Q: Which surface of NEDD8, a small ubiquitin-like protein, does this minibinder cover?

The target sequence is ILVYLKTTLTGKEIEIDIEPTDKVERIKERVEEKEGIPPQQQRLIYSGKQMNDEKTAADYKILGGSVLHLVLALRGGDGLRQ

The starting binder is SYEEELRERADVIEAIQIIKAQVIDGQITYDEIIEKAERELAKLSNKNSLAGRKLKLLIRAAKEGKSKKEMIKTKKRILKVLVAQ

Here is the predicted structure of the unmutated complex.
């Protein structure tokens, strides 16, 4: 299915093809393949919820044509915020 | 310190962008916006920084929308505050 990621800072739209069984971490890898952004710097938000890497697109009820928000962590990822 | 302010600025930018996404999705209340923004403002060592002033503007806009009982979907002013560079 095709989904769209829209960066909240610039409004750039990224189209990616995923399966409902794909984990969020895989979605972030596809974004990296297209944009060069490491998954550790990506925060994905859908329906107001930040998405966990271990859950699937289906867990968040993502459908074809869904728009996800992409927020970039400027400090290089979740593990470095401490 | 300089390094602390850069870290705080990056954290605030990220928090503001998450709030923006939640507003666009219609999945956040005015009270939640105020709470999140006040929490971020309290963390800043310099509340008069650019990041601090953006947070204060966001809090003001959310309080106005709450007091006038406006629907969040009419919130172009809040989105403009969040996007302003």
């Amino acid at each position: 299915i095709l989904v769209y990621l829209k960066t909240t800072l610039t409004g750039k739209e990224i189209e990616i093809d995923i399966e409902p069984t794909d984990k969020v971490e895989r979605i972030k890898e596809r974004v990296e393949e297209k944009e060069g952004i490491p998954p550790q710097q990506q925060r994905l938000i859908y329906s107001g919820k930040q998405m966990n890497d271990e859950k699937t697109a289906a867990d968040y009820k993502i459908l074809g044509g869904s728009v996800l928000h992409l927020v970039l962590a400027l400090r290089g990822g979740d593990g470095l915020r401490q | 310190s300089y390094e602390e302010e850069l870290r705080e600025r990056a954290d605030v930018i990220e928090a503001i962008q998450i709030i923006k996404a939640q507003v666009i999705d219609g999945q956040i209340t005015y009270d939640e916006i105020i709470e999140k923004a006040e929490r971020e403002l309290a963390k800043l060592s310099n509340k008069n920084s650019l990041a601090g002033r953006k947070l204060k503007l966001l809090i003001r806009a959310a309080k106005e929308g709450k007091s006038k009982k406006e629907m969040i979907k009419t919130k172009k002013r809040i989105l403009k505050v969040l996007v302003a560079q």

A: The site spans a sheet face bearing the target's R43, I45, H69 and V71, the neighboring loops at T8–L9 and S47–G48, and the tail around L74 and R75. All structures and outcomes here are computed, not measured in an assay.

Q: What does R7E, in the binder's first helix, do to the starting sequence?

A: It gives a poorer predicted binder. The charge reverses, but neither version settles into a reliable position on the target, so contacts cannot explain the result.

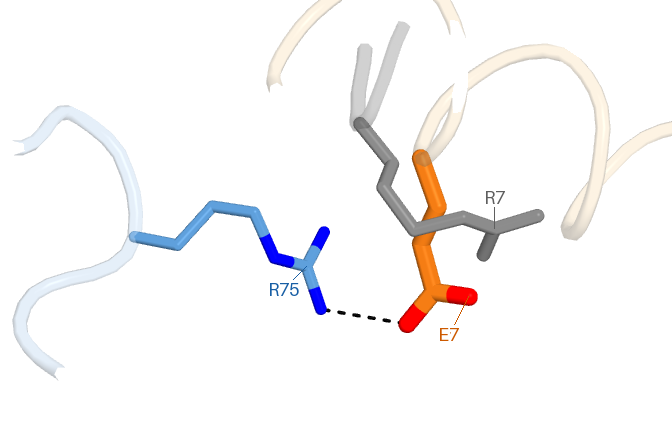
R7E near the target's R75, with the old side chain gray, the new one orange and target residues blue. Here and below, any dashes link polar atoms that lie close in one sampled model; a bond that most other predictions lack is treated as absent in the text.

Q: And D25E, in the same helix?

A: It scores below the parent sequence. The acidic side chain grows longer, and the binder's placement stays uncertain.

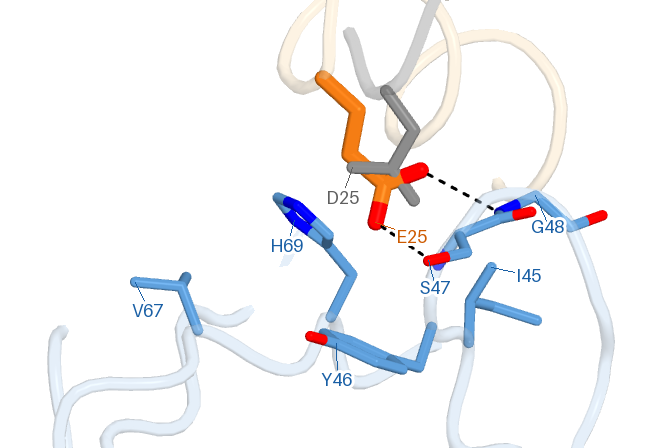
D25E with the target's I45, S47, G48 and H69.

Q: What if R7E and D25E are combined with I34V in helix 2?

A: The modelled interaction gets weaker. There is still no dependable complex, and the effect of the smaller valine cannot be separated from the others.

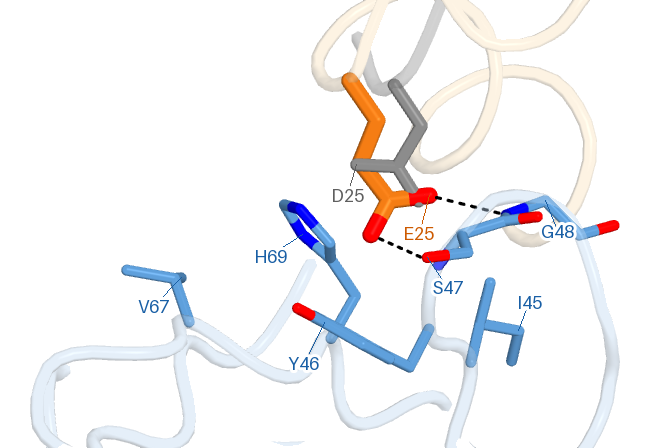
D25E in the combined design, with the target's I45, S47, G48 and H69.

Q: How about D11K, E14D and K20L, all in helix 1?

A: Together they are predicted to weaken binding. They reverse a charge, shorten an acid and replace a lysine with a hydrophobic residue, with no trustworthy arrangement to show which matters.

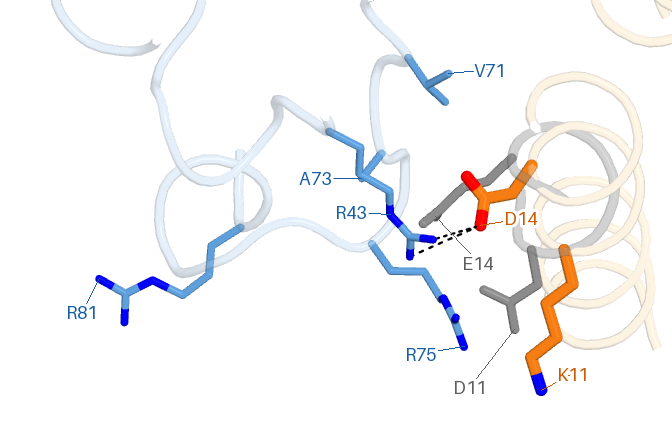
E14D and D11K with the target's R43, V71, A73 and R75.

Q: What happens with E14H?

A: This design scores below the parent sequence. A mostly neutral ring replaces the acid, but the docking is too uncertain to say why that hurts.

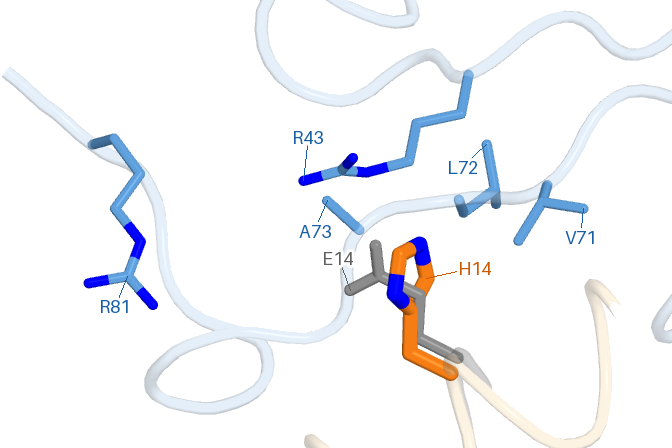
E14H with the target's R43, V71 and A73.

Q: And K20L by itself?

A: It is a far better predicted binder and becomes the parent sequence. The binder now takes a defined position, although its L20 only grazes the target's T8. That hardly explains so large a gain; perhaps leucine steadies the helix or removes a charge awkward beside a hydrophobic face. The earlier loss with K20L therefore seems to involve D11K, E14D or both.

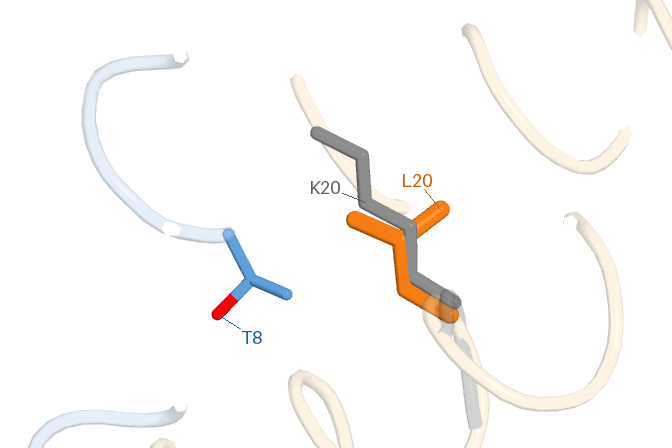
K20L with the target's T8.

Q: What do I13E, A21T and I24Q do in helix 1?

A: The modelled interaction gets much weaker. In the parent sequence, I13 rests on the target's L74, A21 on its I45 and H69, and I24 on its H69. With all three made polar, the defined placement disappears. Lost hydrophobic packing is a likely cause, though no single substitution can be blamed.

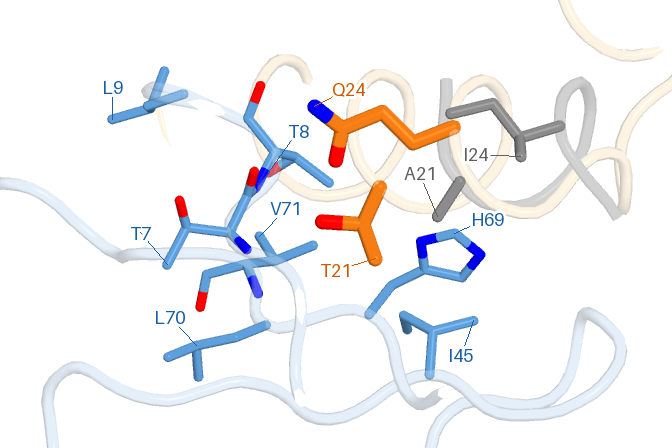
A21T and I24Q laid onto the parent sequence's pose, with the target's T8, I45, H69 and V71.

Q: What about R7E, now with L20 present?

A: It is predicted to strengthen binding, and it is carried forward. The binder's R7 lay against the target's R75, positive beside positive. E7 keeps that packing, forms a salt bridge with R75 and hydrogen-bonds to the backbone of the target's G76. The binder's E14 also gains contact with the target's A73. The same substitution hurt the starting sequence, so the charge match probably pays only once the binder is seated.

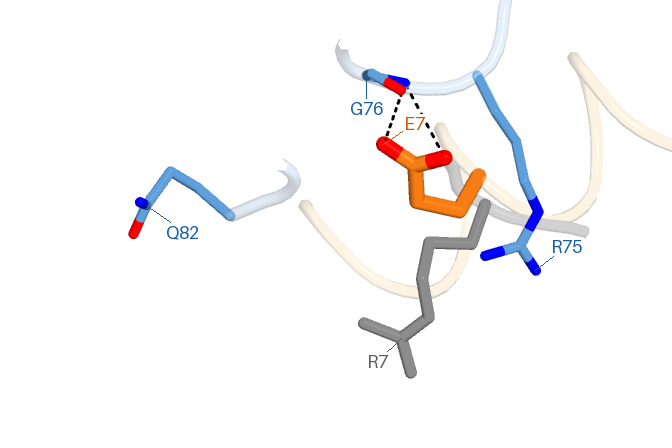
R7E with the target's R75 and G76.

Q: How does V81A in helix 4 fare?

A: It scores about level with the parent sequence and is not kept. Neither valine nor alanine makes lasting contact with the target.

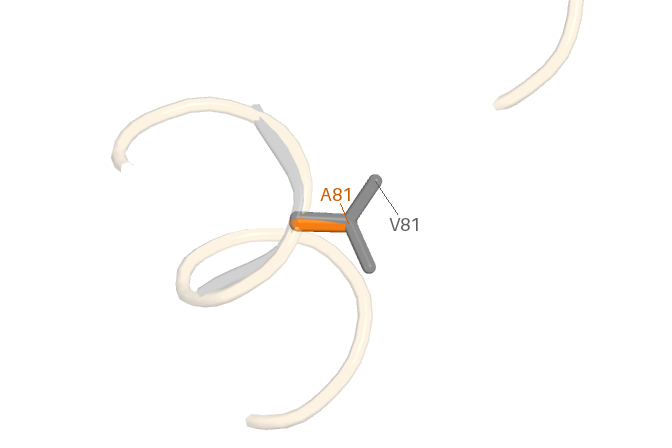
V81A, with no target residue close enough to draw.

Q: And A10S in helix 1?

A: That is a poorer predicted binder. The binder's A10 nestles against the target's L74 and R75, whereas serine only brushes them. A hydroxyl probably suits this snug spot less than a plain methyl group does.

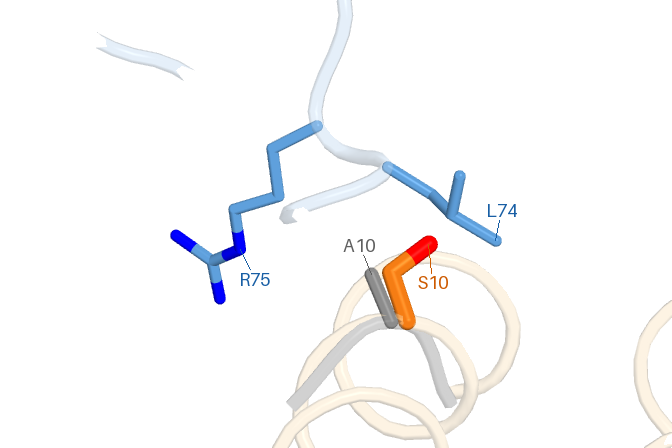
A10S with the target's L74 and R75.

Q: What does K80R do in helix 4?

A: Predicted binding is essentially unchanged, and the parent sequence stays. The charge is conserved, and neither side chain consistently reaches the target.

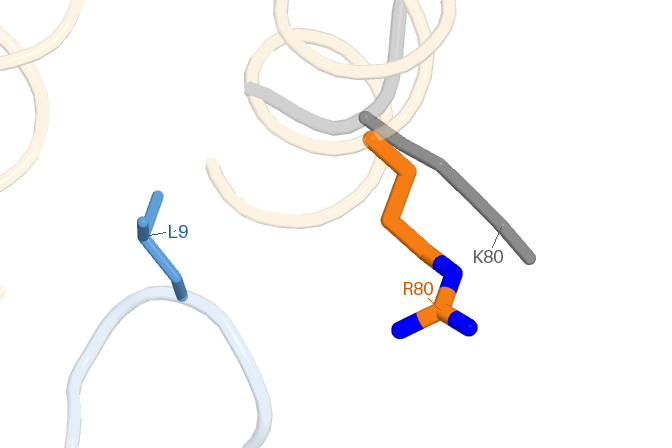
K80R with the target's L9.

Q: What about E14M?

A: It scores far below the parent sequence. The binder's E14 forms a salt bridge with the target's R43 and lies against its A73. Methionine packs against the target's R43, V71 and A73 but cannot pair with a charge. The binder's E7 also loses its packing and salt bridge with the target's R75, and its A10 leaves the target's L74. Extra hydrophobic contact apparently cannot replace an acid that helps align the helix.

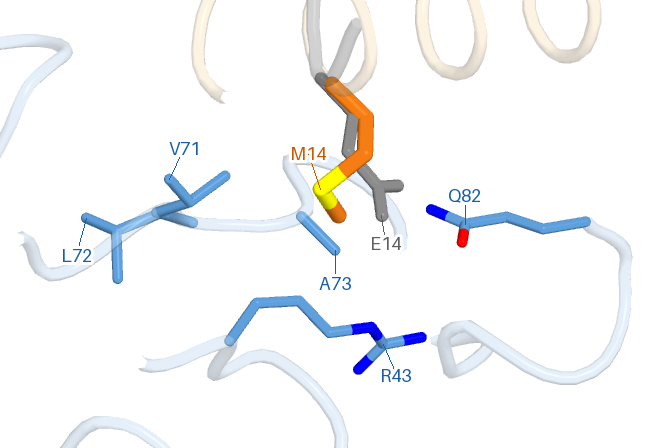
E14M with the target's R43, V71 and A73.

Q: And E7W?

A: The modelled interaction gets weaker. Tryptophan still lies against the target's R75, but the salt bridge and the hydrogen bond to its G76 vanish. The binder's A10 and D11 also lose packing on the target's L74 and R75, respectively. Charge seems more useful here than bulk.

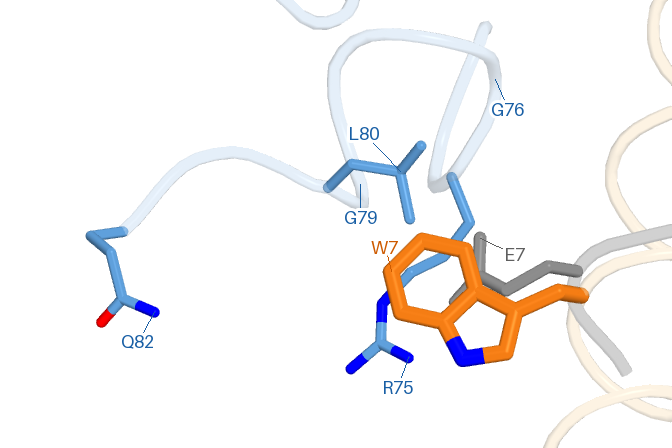
E7W with the target's R75 and G76.

Q: What comes of E7D and E14D, together with L79I in helix 4?

A: The result is a much poorer predicted binder. The parent sequence pairs E7 with the target's R75 and E14 with its R43, and sets L79 against its L9. The variant has no reliable placement. Shorter acids may fall short of the arginines, and isoleucine's branching may fit badly, but these effects cannot be separated.

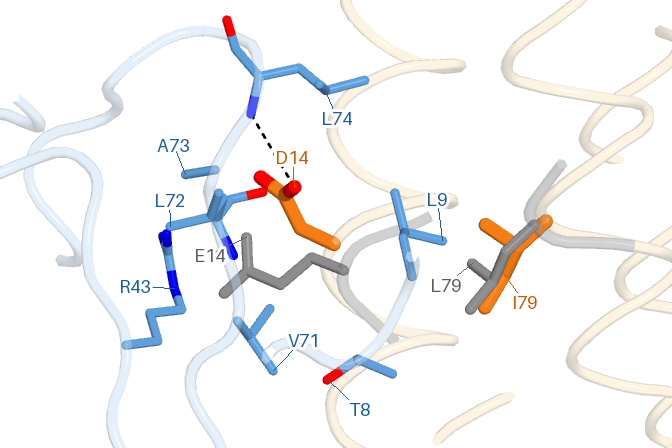
E14D and L79I with the target's L9, R43 and A73.

Q: How does A21L in helix 1 do?

A: It is predicted to weaken binding sharply. Alanine fits against the target's I45 and H69, while leucine keeps H69 but trades I45 for the target's T8. The binder's Q17 loses its hydrogen bond to that T8, and its Q22 loses both packing and a backbone hydrogen bond at the target's G48. The larger side chain probably props the helix away from the sheet.

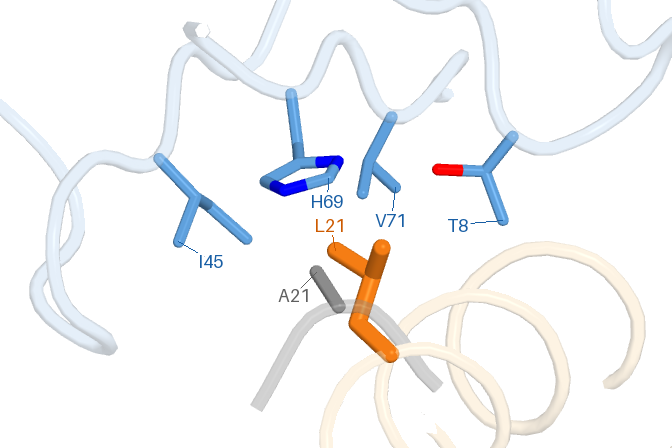
A21L with the target's T8, I45 and H69.

Q: What about G26D and Q27K, in the loop after helix 1, with L58I in helix 3?

A: This design scores above the parent sequence and replaces it. The binder's K27 lies against the target's S47 and G48, as Q27 did, and positions 26 and 58 make no persistent target contact before or after. The binder's D25 actually loses its packing on S47 and its hydrogen bonds to that target loop's backbone. The contacts do not explain the gain, and no one substitution can be credited.

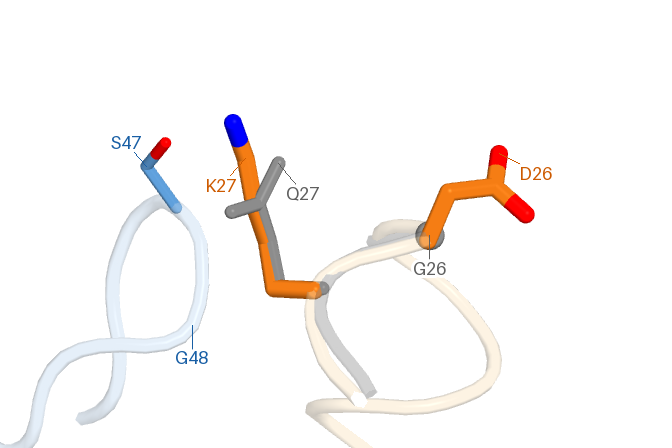
Q27K and G26D with the target's S47 and G48.

Q: And E7W with Q22N and L79V?

A: The modelled interaction becomes far weaker. The binder shifts, and W7 gives up the salt bridge, backbone hydrogen bond and packing that E7 had with the target's R75. The shorter N22 loses the hydrogen bond to the target's G48, only skimming it and I45, while V79 no longer reaches the target's L9. The binder's D11 and V83 also let go of the target's R75 and L9, respectively. Its L20 gains packing on the target's T8 and its D25 a hydrogen bond to the target's S47 backbone, apparently too little to compensate. E7W hurts alone, but its share of this loss is unknown.

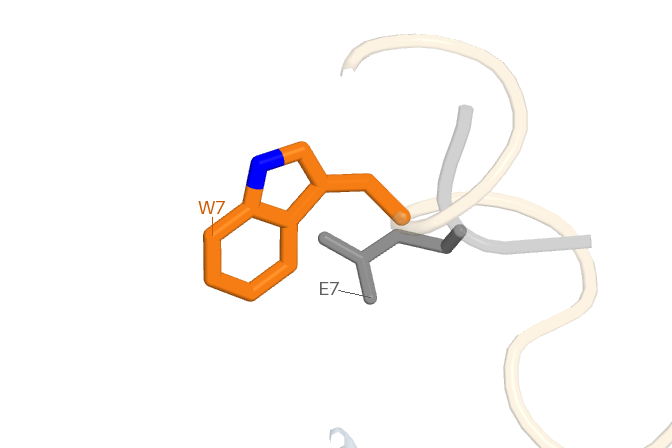
E7W with the old binder laid onto the new pose, and no target residue close enough to draw.

Q: Which design is best overall?

A: The one carrying R7E, K20L, G26D, Q27K and L58I. It is a far better predicted binder than the start, with a confidently modelled interface.

Its sequence is SYEEELEERADVIEAIQIILAQVIDDKITYDEIIEKAERELAKLSNKNSLAGRKLKLIIRAAKEGKSKKEMIKTKKRILKVLVAQ

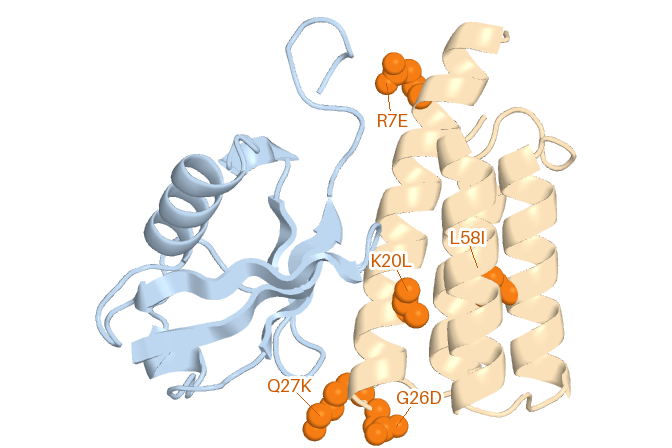
The final complex, with the target pale blue, the binder pale orange and side chains that differ from the start as orange spheres.

Q: What does this target want from a binder?

A: The predictions favor a helix with acids facing the target's arginines: binder E7 and D11 at R75, and E14 at R43. They favor alanine at binder positions 10 and 21, where the helix lies close to the target's L74 and I45. Hydrophobic I13, I18 and I24 cover the target's L74, its I45 and V71, and its H69, respectively, while L79 and V83 from helix 4 cover its L9. The binder's Q17, Q22 and D25 add hydrogen bonds to the target's T8 and L72, its G48, and its H69, though their individual worth is not isolated. Leucine is strongly favored over lysine at binder position 20, despite little direct contact.

The predictions disfavor giving up the acids at binder positions 7 and 14, a hydroxyl at 10 and bulk at 21. On the weaker evidence of combined substitutions, they also discourage making the hydrophobic face polar or shortening the side chains that reach the target's arginines and loops.